# Mutating a minibinder against very short patch repair endonuclease

A tryptophan in a loop, with a phenylalanine beside it, marked the site on the target, the bacterial very short patch repair endonuclease. All structures and outcomes below were computed by a structure prediction model rather than measured, and real binding may differ.

Target sequence: MADVHTSEVRSKNMRAIRTRDTAIERHLAALLTDLGLHYRLQDKTLPGRPDFILPEWRAIIFVHGCFWHGHHCHLFKLPATRTAFWQGKIDSNIARDRRHVEELTASGWRVLLVWECAMRGKTRLEQRAISSRLEEWICAAVGNGEIDECGIRQL

Starting minibinder, 89 residues: MPSPLEILEEEGFEFFMGPATPEDVRRAMSALERIRREYRLTGEEEEILEELEELIEEARRAPGGIPSDELGSKIFYRAYLLVRFLEAR

The two are predicted to dock like this:
């Protein structure tokens, strides 16, 4: 007789998960300011409510927590307990993120994802390296990109 | 006997899913005390730990003993990050 997996369900109510980490957002804001770049914050009228909008460059920057947005790096570990719950949550976030990038791109925006591991932890990039890659992408790149602990690459 | 990191991971989930009990608060704070004794924390890790202690204390004082969804999420993520940093050593 196969036993159905019984799990202790602590709550059936779905909770809104806050995925923003204001500390790394403030750090990125300081970097953009030091570069002399003009930006707007958290535009609720755009898909995904981007953390930074640089209209003069037609550029959008999202700051993503690596756990919440499923970035597989040294900061990411899928919890061993309630694994299916967390996997489902993260997969939903990934799917939503992809849709937002597609919508923004279709509207003529360039999109940069900045991952938490680039800015926090032992493998984080040097501040000068982050600033340089940010400026290069904003001012000169074509297409979408991402910055993580390994550097910048095309998205 | 579970490690302080294992305890902190479990309690972080309890705060996220709510409601967290007075026992959850005690276990989480005890785990943080053990972490301070058992690890030599970097400045970044100490900042996360201090933020986590403040958030847990805020949860203890919540009306009816039930922290808001926002507070629970903040506690979970700080606990998650602290564990990640200490395990990455």
């Amino acid at each position: 007789m196969a036993d159905v997996h019984t799990s202790e369900v602590r709550s059936k109510n779905m909770r809104a998960i806050r995925t923003r980490d204001t500390a790394i957002e403030r750090h990125l804001a300081a970097l953009l300011t030091d570069l002399g770049l003009h930006y707007r914050l958290q535009d609720k009228t755009l898909p995904g409510r981007p953390d930074f909008i640089l209209p003069e460059w037609r550029a959008i920057i999202f700051v993503h927590g690596c756990f919440w947005h499923g970035h597989h790096c040294h900061l990411f570990k899928l919890p061993a307990t309630r694994t299916a719950f967390w996997q489902g949550k993260i997969d939903s976030n990934i799917a939503r993120d992809r849709r937002h990038v597609e919508e923004l791109t279709a509207s003529g925006w360039r999109v940069l994802l900045v991952w938490e591991c680039a800015m926090r932890g032992k493998t984080r990039l040097e501040q000068r390296a982050i600033s340089s890659r940010l400026e290069e992408w904003i001012c000169a790149a074509v297409g979408n990109g991402e910055i993580d602990e390994c550097g910048i690459r095309q998205l | 006997m579970p490690s302080p990191l294992e305890i902190l991971e479990e309690e972080g989930f309890e705060f996220f899913m709510g409601p967290a009990t007075p026992e959850d608060v005690r276990r989480a704070m005890s785990a943080l005390e053990r972490i301070r004794r058992e690890y030599r924390l970097t400045g970044e890790e100490e900042e996360i730990l201090e933020e986590l202690e403040e958030l847990i204390e805020e949860a203890r004082r919540a009306p009816g003993g039930i922290p808001s969804d926002e507070l629970g999420s903040k506690i979970f993520y700080r606990a998650y990050l602290l564990v990640r940093f200490l395990e990455a050593r």

Binder helix 1 lay against target F85 and W86, while helix 4 ran past target F67, W68, L75 and E116. Each variant was made from the best design so far, called the baseline, and compared with it.

## F to R at position 16, D to Q at 69, Y to R at 77, Y to F at 80

Binder F16 rested on target F85 and W86, Y77 met target W68 and E116, and Y80 touched target F67 and hydrogen-bonded to nearby backbone. Binder D69 had no steady partner. For binding, these mutations were predicted to be highly detrimental. No reliable pose emerged, perhaps because two charged arginines had replaced rings lying against aromatic residues.

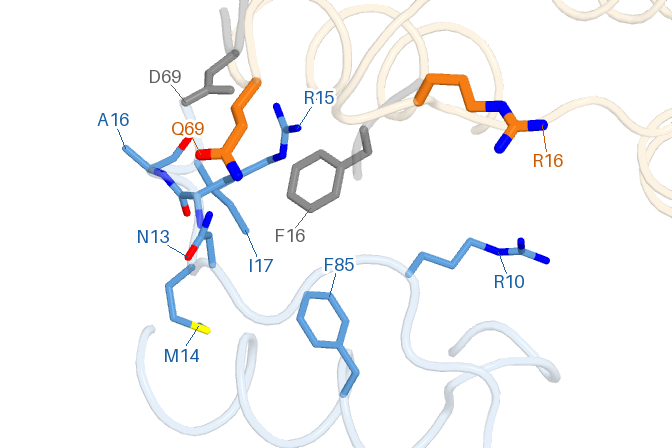
F to R at position 16 and D to Q at 69 on the earlier pose, near target R15 and F85 (old side chains gray, new orange, target blue). These views use one predicted model apiece and draw its polar contacts as dashes; the description keeps to bonds found in a majority of the models.

## M to E at position 17, P to R at 19, D to N at 24, Y to F at 80

Binder M17 touched target F85, and Y80 hydrogen-bonded to the backbone of target L75 and K77. Binder P19, in a loop, and D24, in helix 2, lacked steady contacts. This variant's predicted binding was stronger than the baseline's, and all four mutations were carried forward.

Binder E17 formed a salt bridge with target R82. Binder F80, lacking the hydroxyl, gave up the hydrogen bonds but lay against target F67 and K77. Either change could have helped, although neither was isolated.

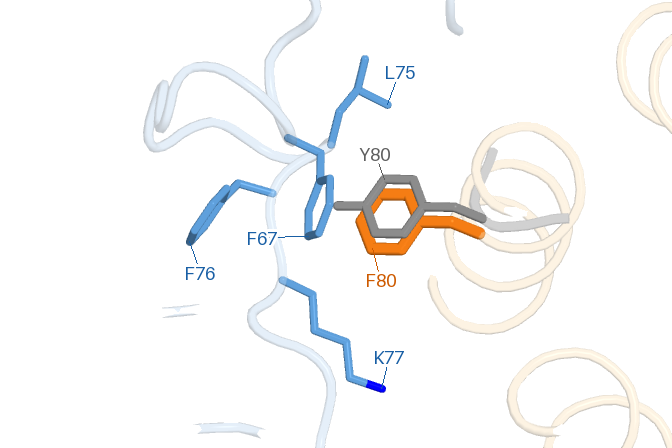
Y to F at position 80, beside target F67, L75 and K77.

## E to A at position 17, E to D at 44, F to D at 76, E to R at 87

Binder E17, E44 and E87 paired with target R82, R124 and K77 respectively, while binder F76 sat among target F67, W68 and W86. Predicted binding worsened greatly. The binder could not be placed with confidence, plausibly because aspartate is costly to bury among aromatic rings.

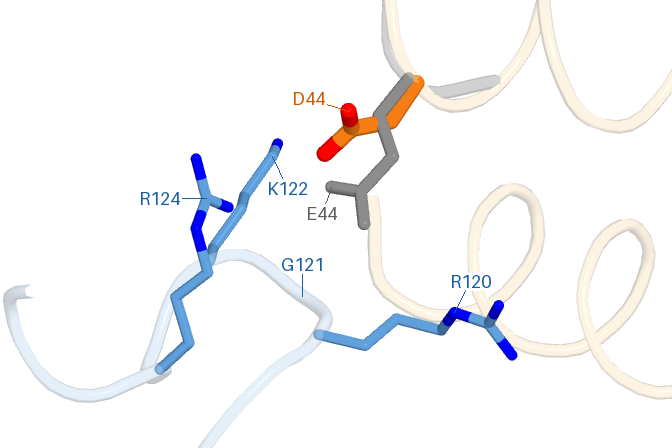
E to D at position 44 on the earlier pose, near target G121 and R124.

## E to Q at position 17, F to K at 76

These mutations removed the charge facing target R82 and the ring contacting target F67, W68 and W86. The modelled grip loosened sharply, leaving no dependable pose. Both charges had now fared badly at position 76, suggesting a need for nonpolar bulk, though other mutations accompanied each.

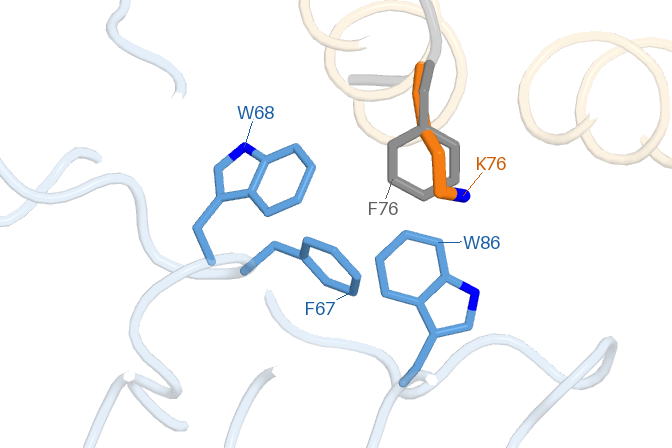
F to K at position 76 on the earlier pose, near target F67, W68 and W86.

## E to K at position 44, R to T at 78, R to K at 84, E to D at 87

Binder E44, in helix 3, bonded to target G121 and R124. On helix 4, R78 paired with target D21, R84 touched target H74 and K77, and E87 paired with that lysine. The combination was predicted to be very harmful to binding. No trustworthy pose remained; the lysine at 44 may have repelled target R124.

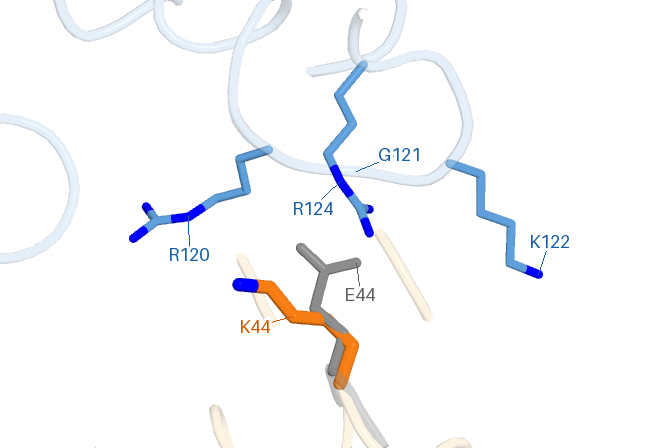
E to K at position 44 on the earlier pose, near target R120 and R124.

## D to W at position 69, F to D at 80

Binder D69 only grazed target K12, whereas F80 leaned on target F67 and K77. Computed binding was far weaker than the baseline's. The pose was unresolved, possibly because a small carboxylate could not replace a ring against target F67.

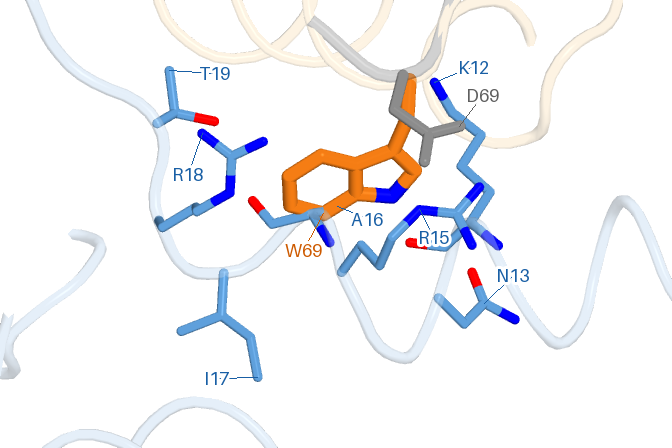
D to W at position 69 on the earlier pose, near target K12 and R15.

## E to L at position 17, S to R at 73, Y to K at 77, F to M at 80

Binder E17 paired with target R82, and S73 brushed target T19 and W68. Binder Y77 and F80 both touched target F67, with the tyrosine also reaching target W68 and E116. Predicted binding worsened severely. No convincing pose was found, and losing two rings was a likely contributor.

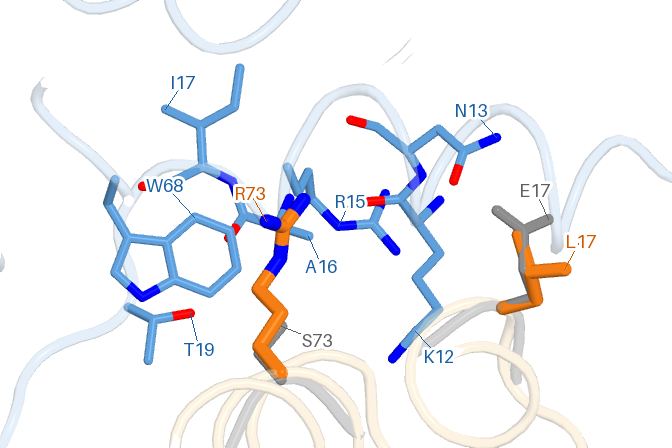
E to L at position 17 and S to R at 73 on the earlier pose, near target T19 and W68.

## Y to R at position 77, R to A at 78

Binder Y77 lay against target F67 and W68 and hydrogen-bonded to target E116. Binder R78 paired with target D21, close to target R120. The predicted grip loosened greatly.

In a shifted pose, binder R77 formed a salt bridge with target E116 but approached the positive target R120, and binder A78 had no steady partner. The new ion pair apparently could not offset repulsion and lost contacts.

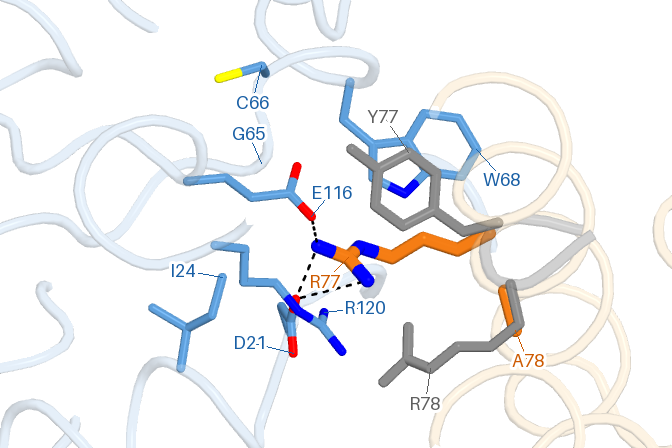
Y to R at position 77 and R to A at 78, near target D21, E116 and R120.

## D to L at position 69, Y to T at 77, R to D at 84, F to L at 85

Binder D69 skimmed target K12, Y77 met target F67, W68 and E116, and R84 met target H74 and K77. The binder's F85 covered target L75, R120 and G121. For predicted binding, the set was strongly detrimental. No reliable pose emerged; the shorter side chains may have left helix 4 poorly packed against the target.

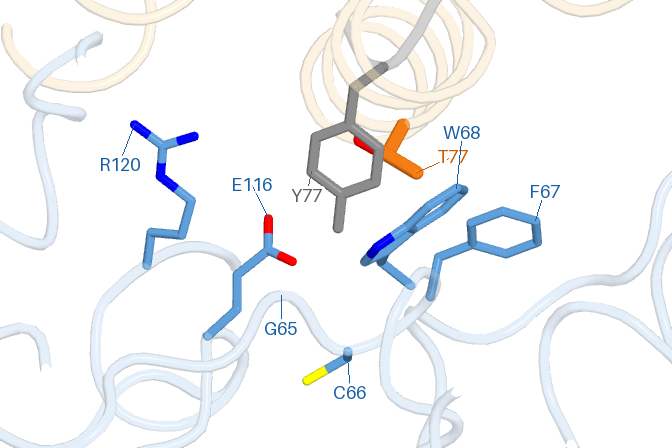
Y to T at position 77, near target F67, W68 and E116.

## I to A at position 7

Binder I7, in helix 1, had no lasting target contact. Predicted binding was on par with the baseline, which was retained. Alanine likewise found no partner, consistent with a position outside the interface.

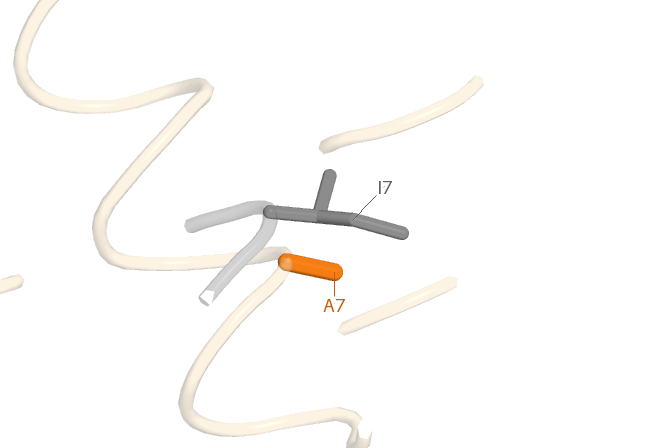
I to A at position 7, with no target residue nearby.

## P to V at position 67, V to I at 83

Neither binder P67, in a loop, nor V83, in helix 4, steadily touched the target. Predicted binding improved, and both mutations entered the baseline.

The new residues also stayed off the target. However, binder E9 gained contact with target P79 and hydrogen bonds to the backbone of target A80 and T81, while binder F80 left target K77. An adjustment within the binder may have repositioned helix 1.

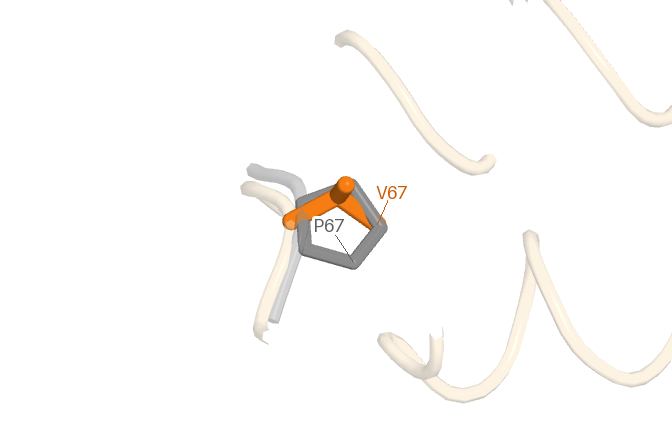
P to V at position 67, with no target residue nearby.

## L to E at position 55

Binder L55, in helix 3, lacked a steady target partner. The modelled grip tightened, and the mutation was kept. The glutamate had no partner either, but binder S73 gained target W68, binder F76 exchanged target W68 for P79, and binder F80 regained target K77. The benefit was presumably indirect, by a route the contacts did not reveal.

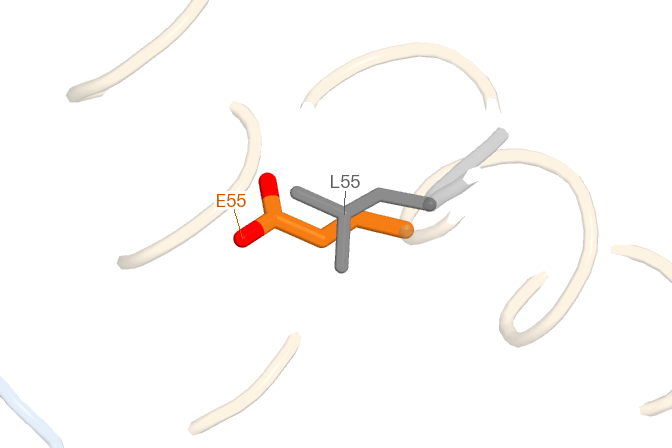
L to E at position 55, with no target residue nearby.

## E to K at positions 9 and 70, F to W at 76, F to Y at 80

Binder E9 held target P79 through T81, and E70 grazed target R15. Binder F76 and F80 shared target F67 and P79. These mutations were predicted to be detrimental to binding.

The pose shifted and neither lysine made steady contact, although binder W76 reached target F67, W68, P79 and W86, and Y80 recovered its backbone hydrogen bonds. Losing the bonds of binder E9 may have outweighed these additions.

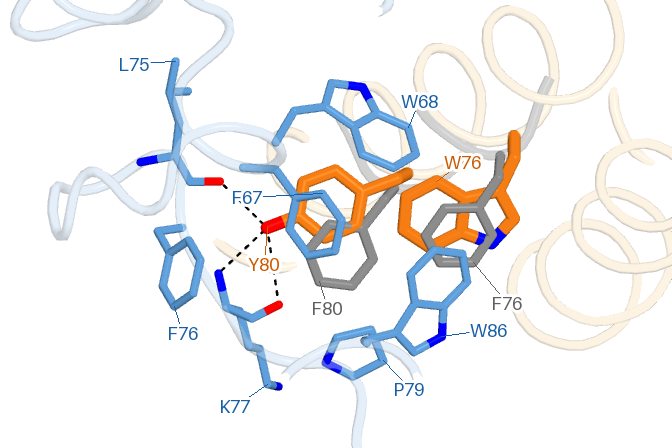
F to W at position 76 and F to Y at 80, near target F67, W68 and W86.

## Y to H at position 77, F to Y at 80, R to Q at 84, E to W at 87

Binder Y77 hydrogen-bonded to target D21, E116 and R120. Binder F80 and R84 pressed on target K77, which E87 merely brushed. This variant's expected binding was far weaker than the baseline's.

Binder H77 kept only target W68 and E116, and Q84 scarcely reached the target. These losses probably exceeded anything gained by binder Y80 and W87 at target K77.

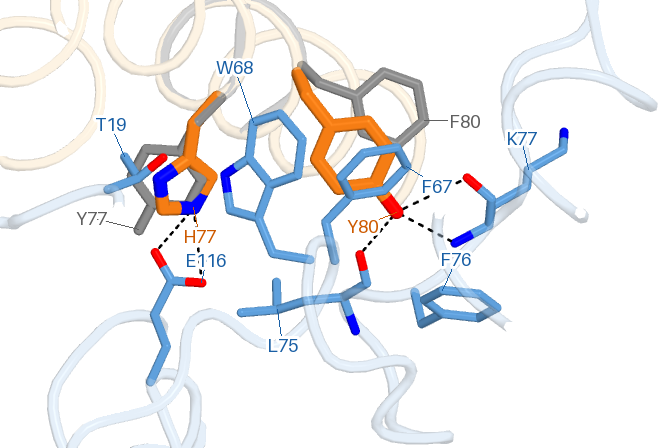
Y to H at position 77 and F to Y at 80 near target W68, K77 and E116, with the old binder on the new pose.

## Y to K at position 77, E to R at 87

Binder Y77 linked target W68 with the charged residues around E116, and binder E87 lightly touched target K77. Computed binding worsened drastically, with no credible pose. Lysine presumably could not reproduce tyrosine's combination of ring and hydroxyl.

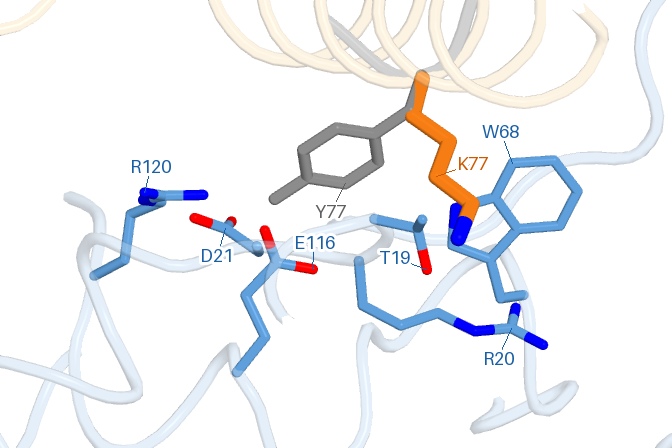
Y to K at position 77 on the earlier pose, near target D21, W68 and E116.

## F to A at position 16

Binder F16 nestled against target W68, F85 and W86. The predicted grip loosened greatly. Alanine retained only target W86, the pose moved, and binder E9 lost its backbone bonds, despite new contacts elsewhere. This single mutation isolated the ring's importance, probably as an anchor for helix 1.

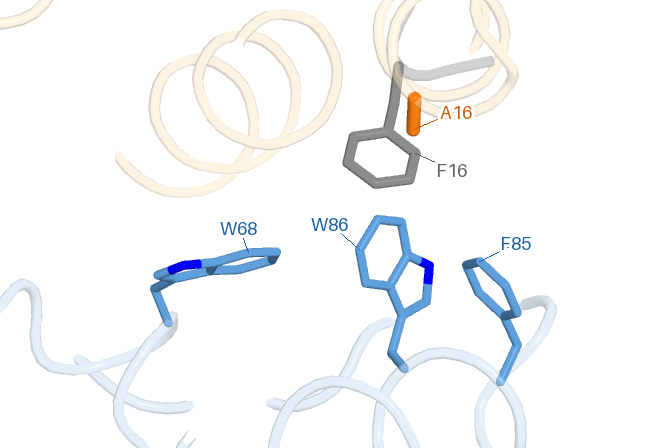
F to A at position 16, beside target W68, F85 and W86.

## I to A at position 7, E to K at 51

Binder I7 and E51, in helices 1 and 3, had no regular target contacts. For predicted binding, the pair was neutral, and the baseline stood. Both replacements remained clear of the target, which likely explained the tolerance.

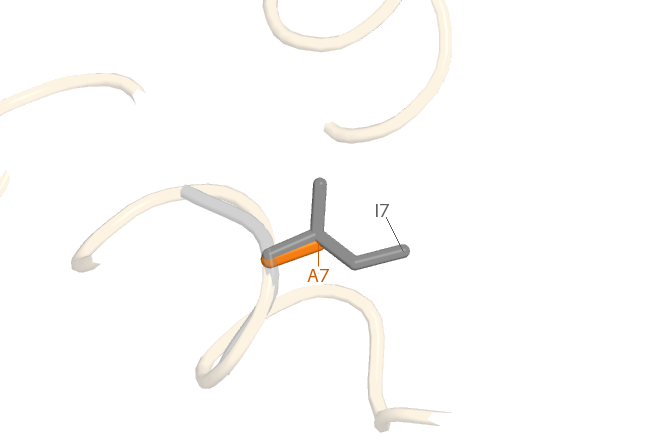
I to A at position 7, with the old binder on the new pose and no target residue nearby.

## The resulting design and the target's preferences

The best design came from L to E at position 55. It also carried binder E17, R19, N24, V67, F80 and I83, and was predicted to bind far better than the start, with a confidently modelled interface.

Final sequence: MPSPLEILEEEGFEFFEGRATPENVRRAMSALERIRREYRLTGEEEEILEELEEEIEEARRAPGGIVSDELGSKIFYRAFLLIRFLEAR

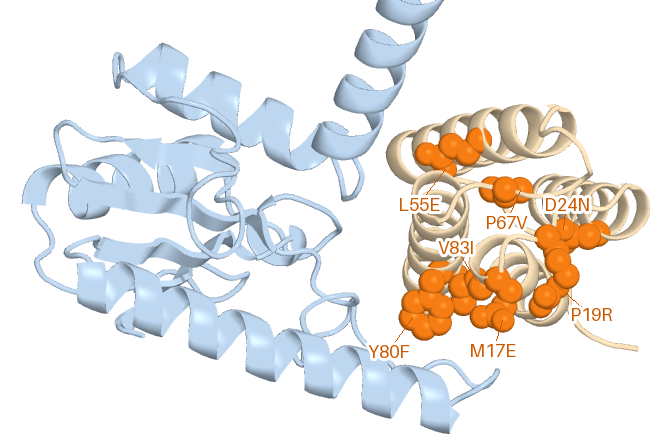
The final complex, with the target pale blue, the binder pale orange and mutated side chains as orange spheres.

The predictions favored phenylalanines at binder positions 16, 76 and 80, facing target F67, W68, F85 and W86, and a tyrosine at 77 to combine packing with hydrogen bonds to target D21, E116 and R120. Of these positions, only 16 was tested alone. Binder F13, L81 and F85 extended the nonpolar surface, while binder E9, E44 and R84 supplied hydrogen bonds to the target's backbone.

The predictions disfavored shrinking the ring at 16, and also combinations that put charges at 76, 77 or 80 or reversed them at 9 or 44. They favored keeping the aromatic core intact while exploring positions outside the interface that might improve its seating.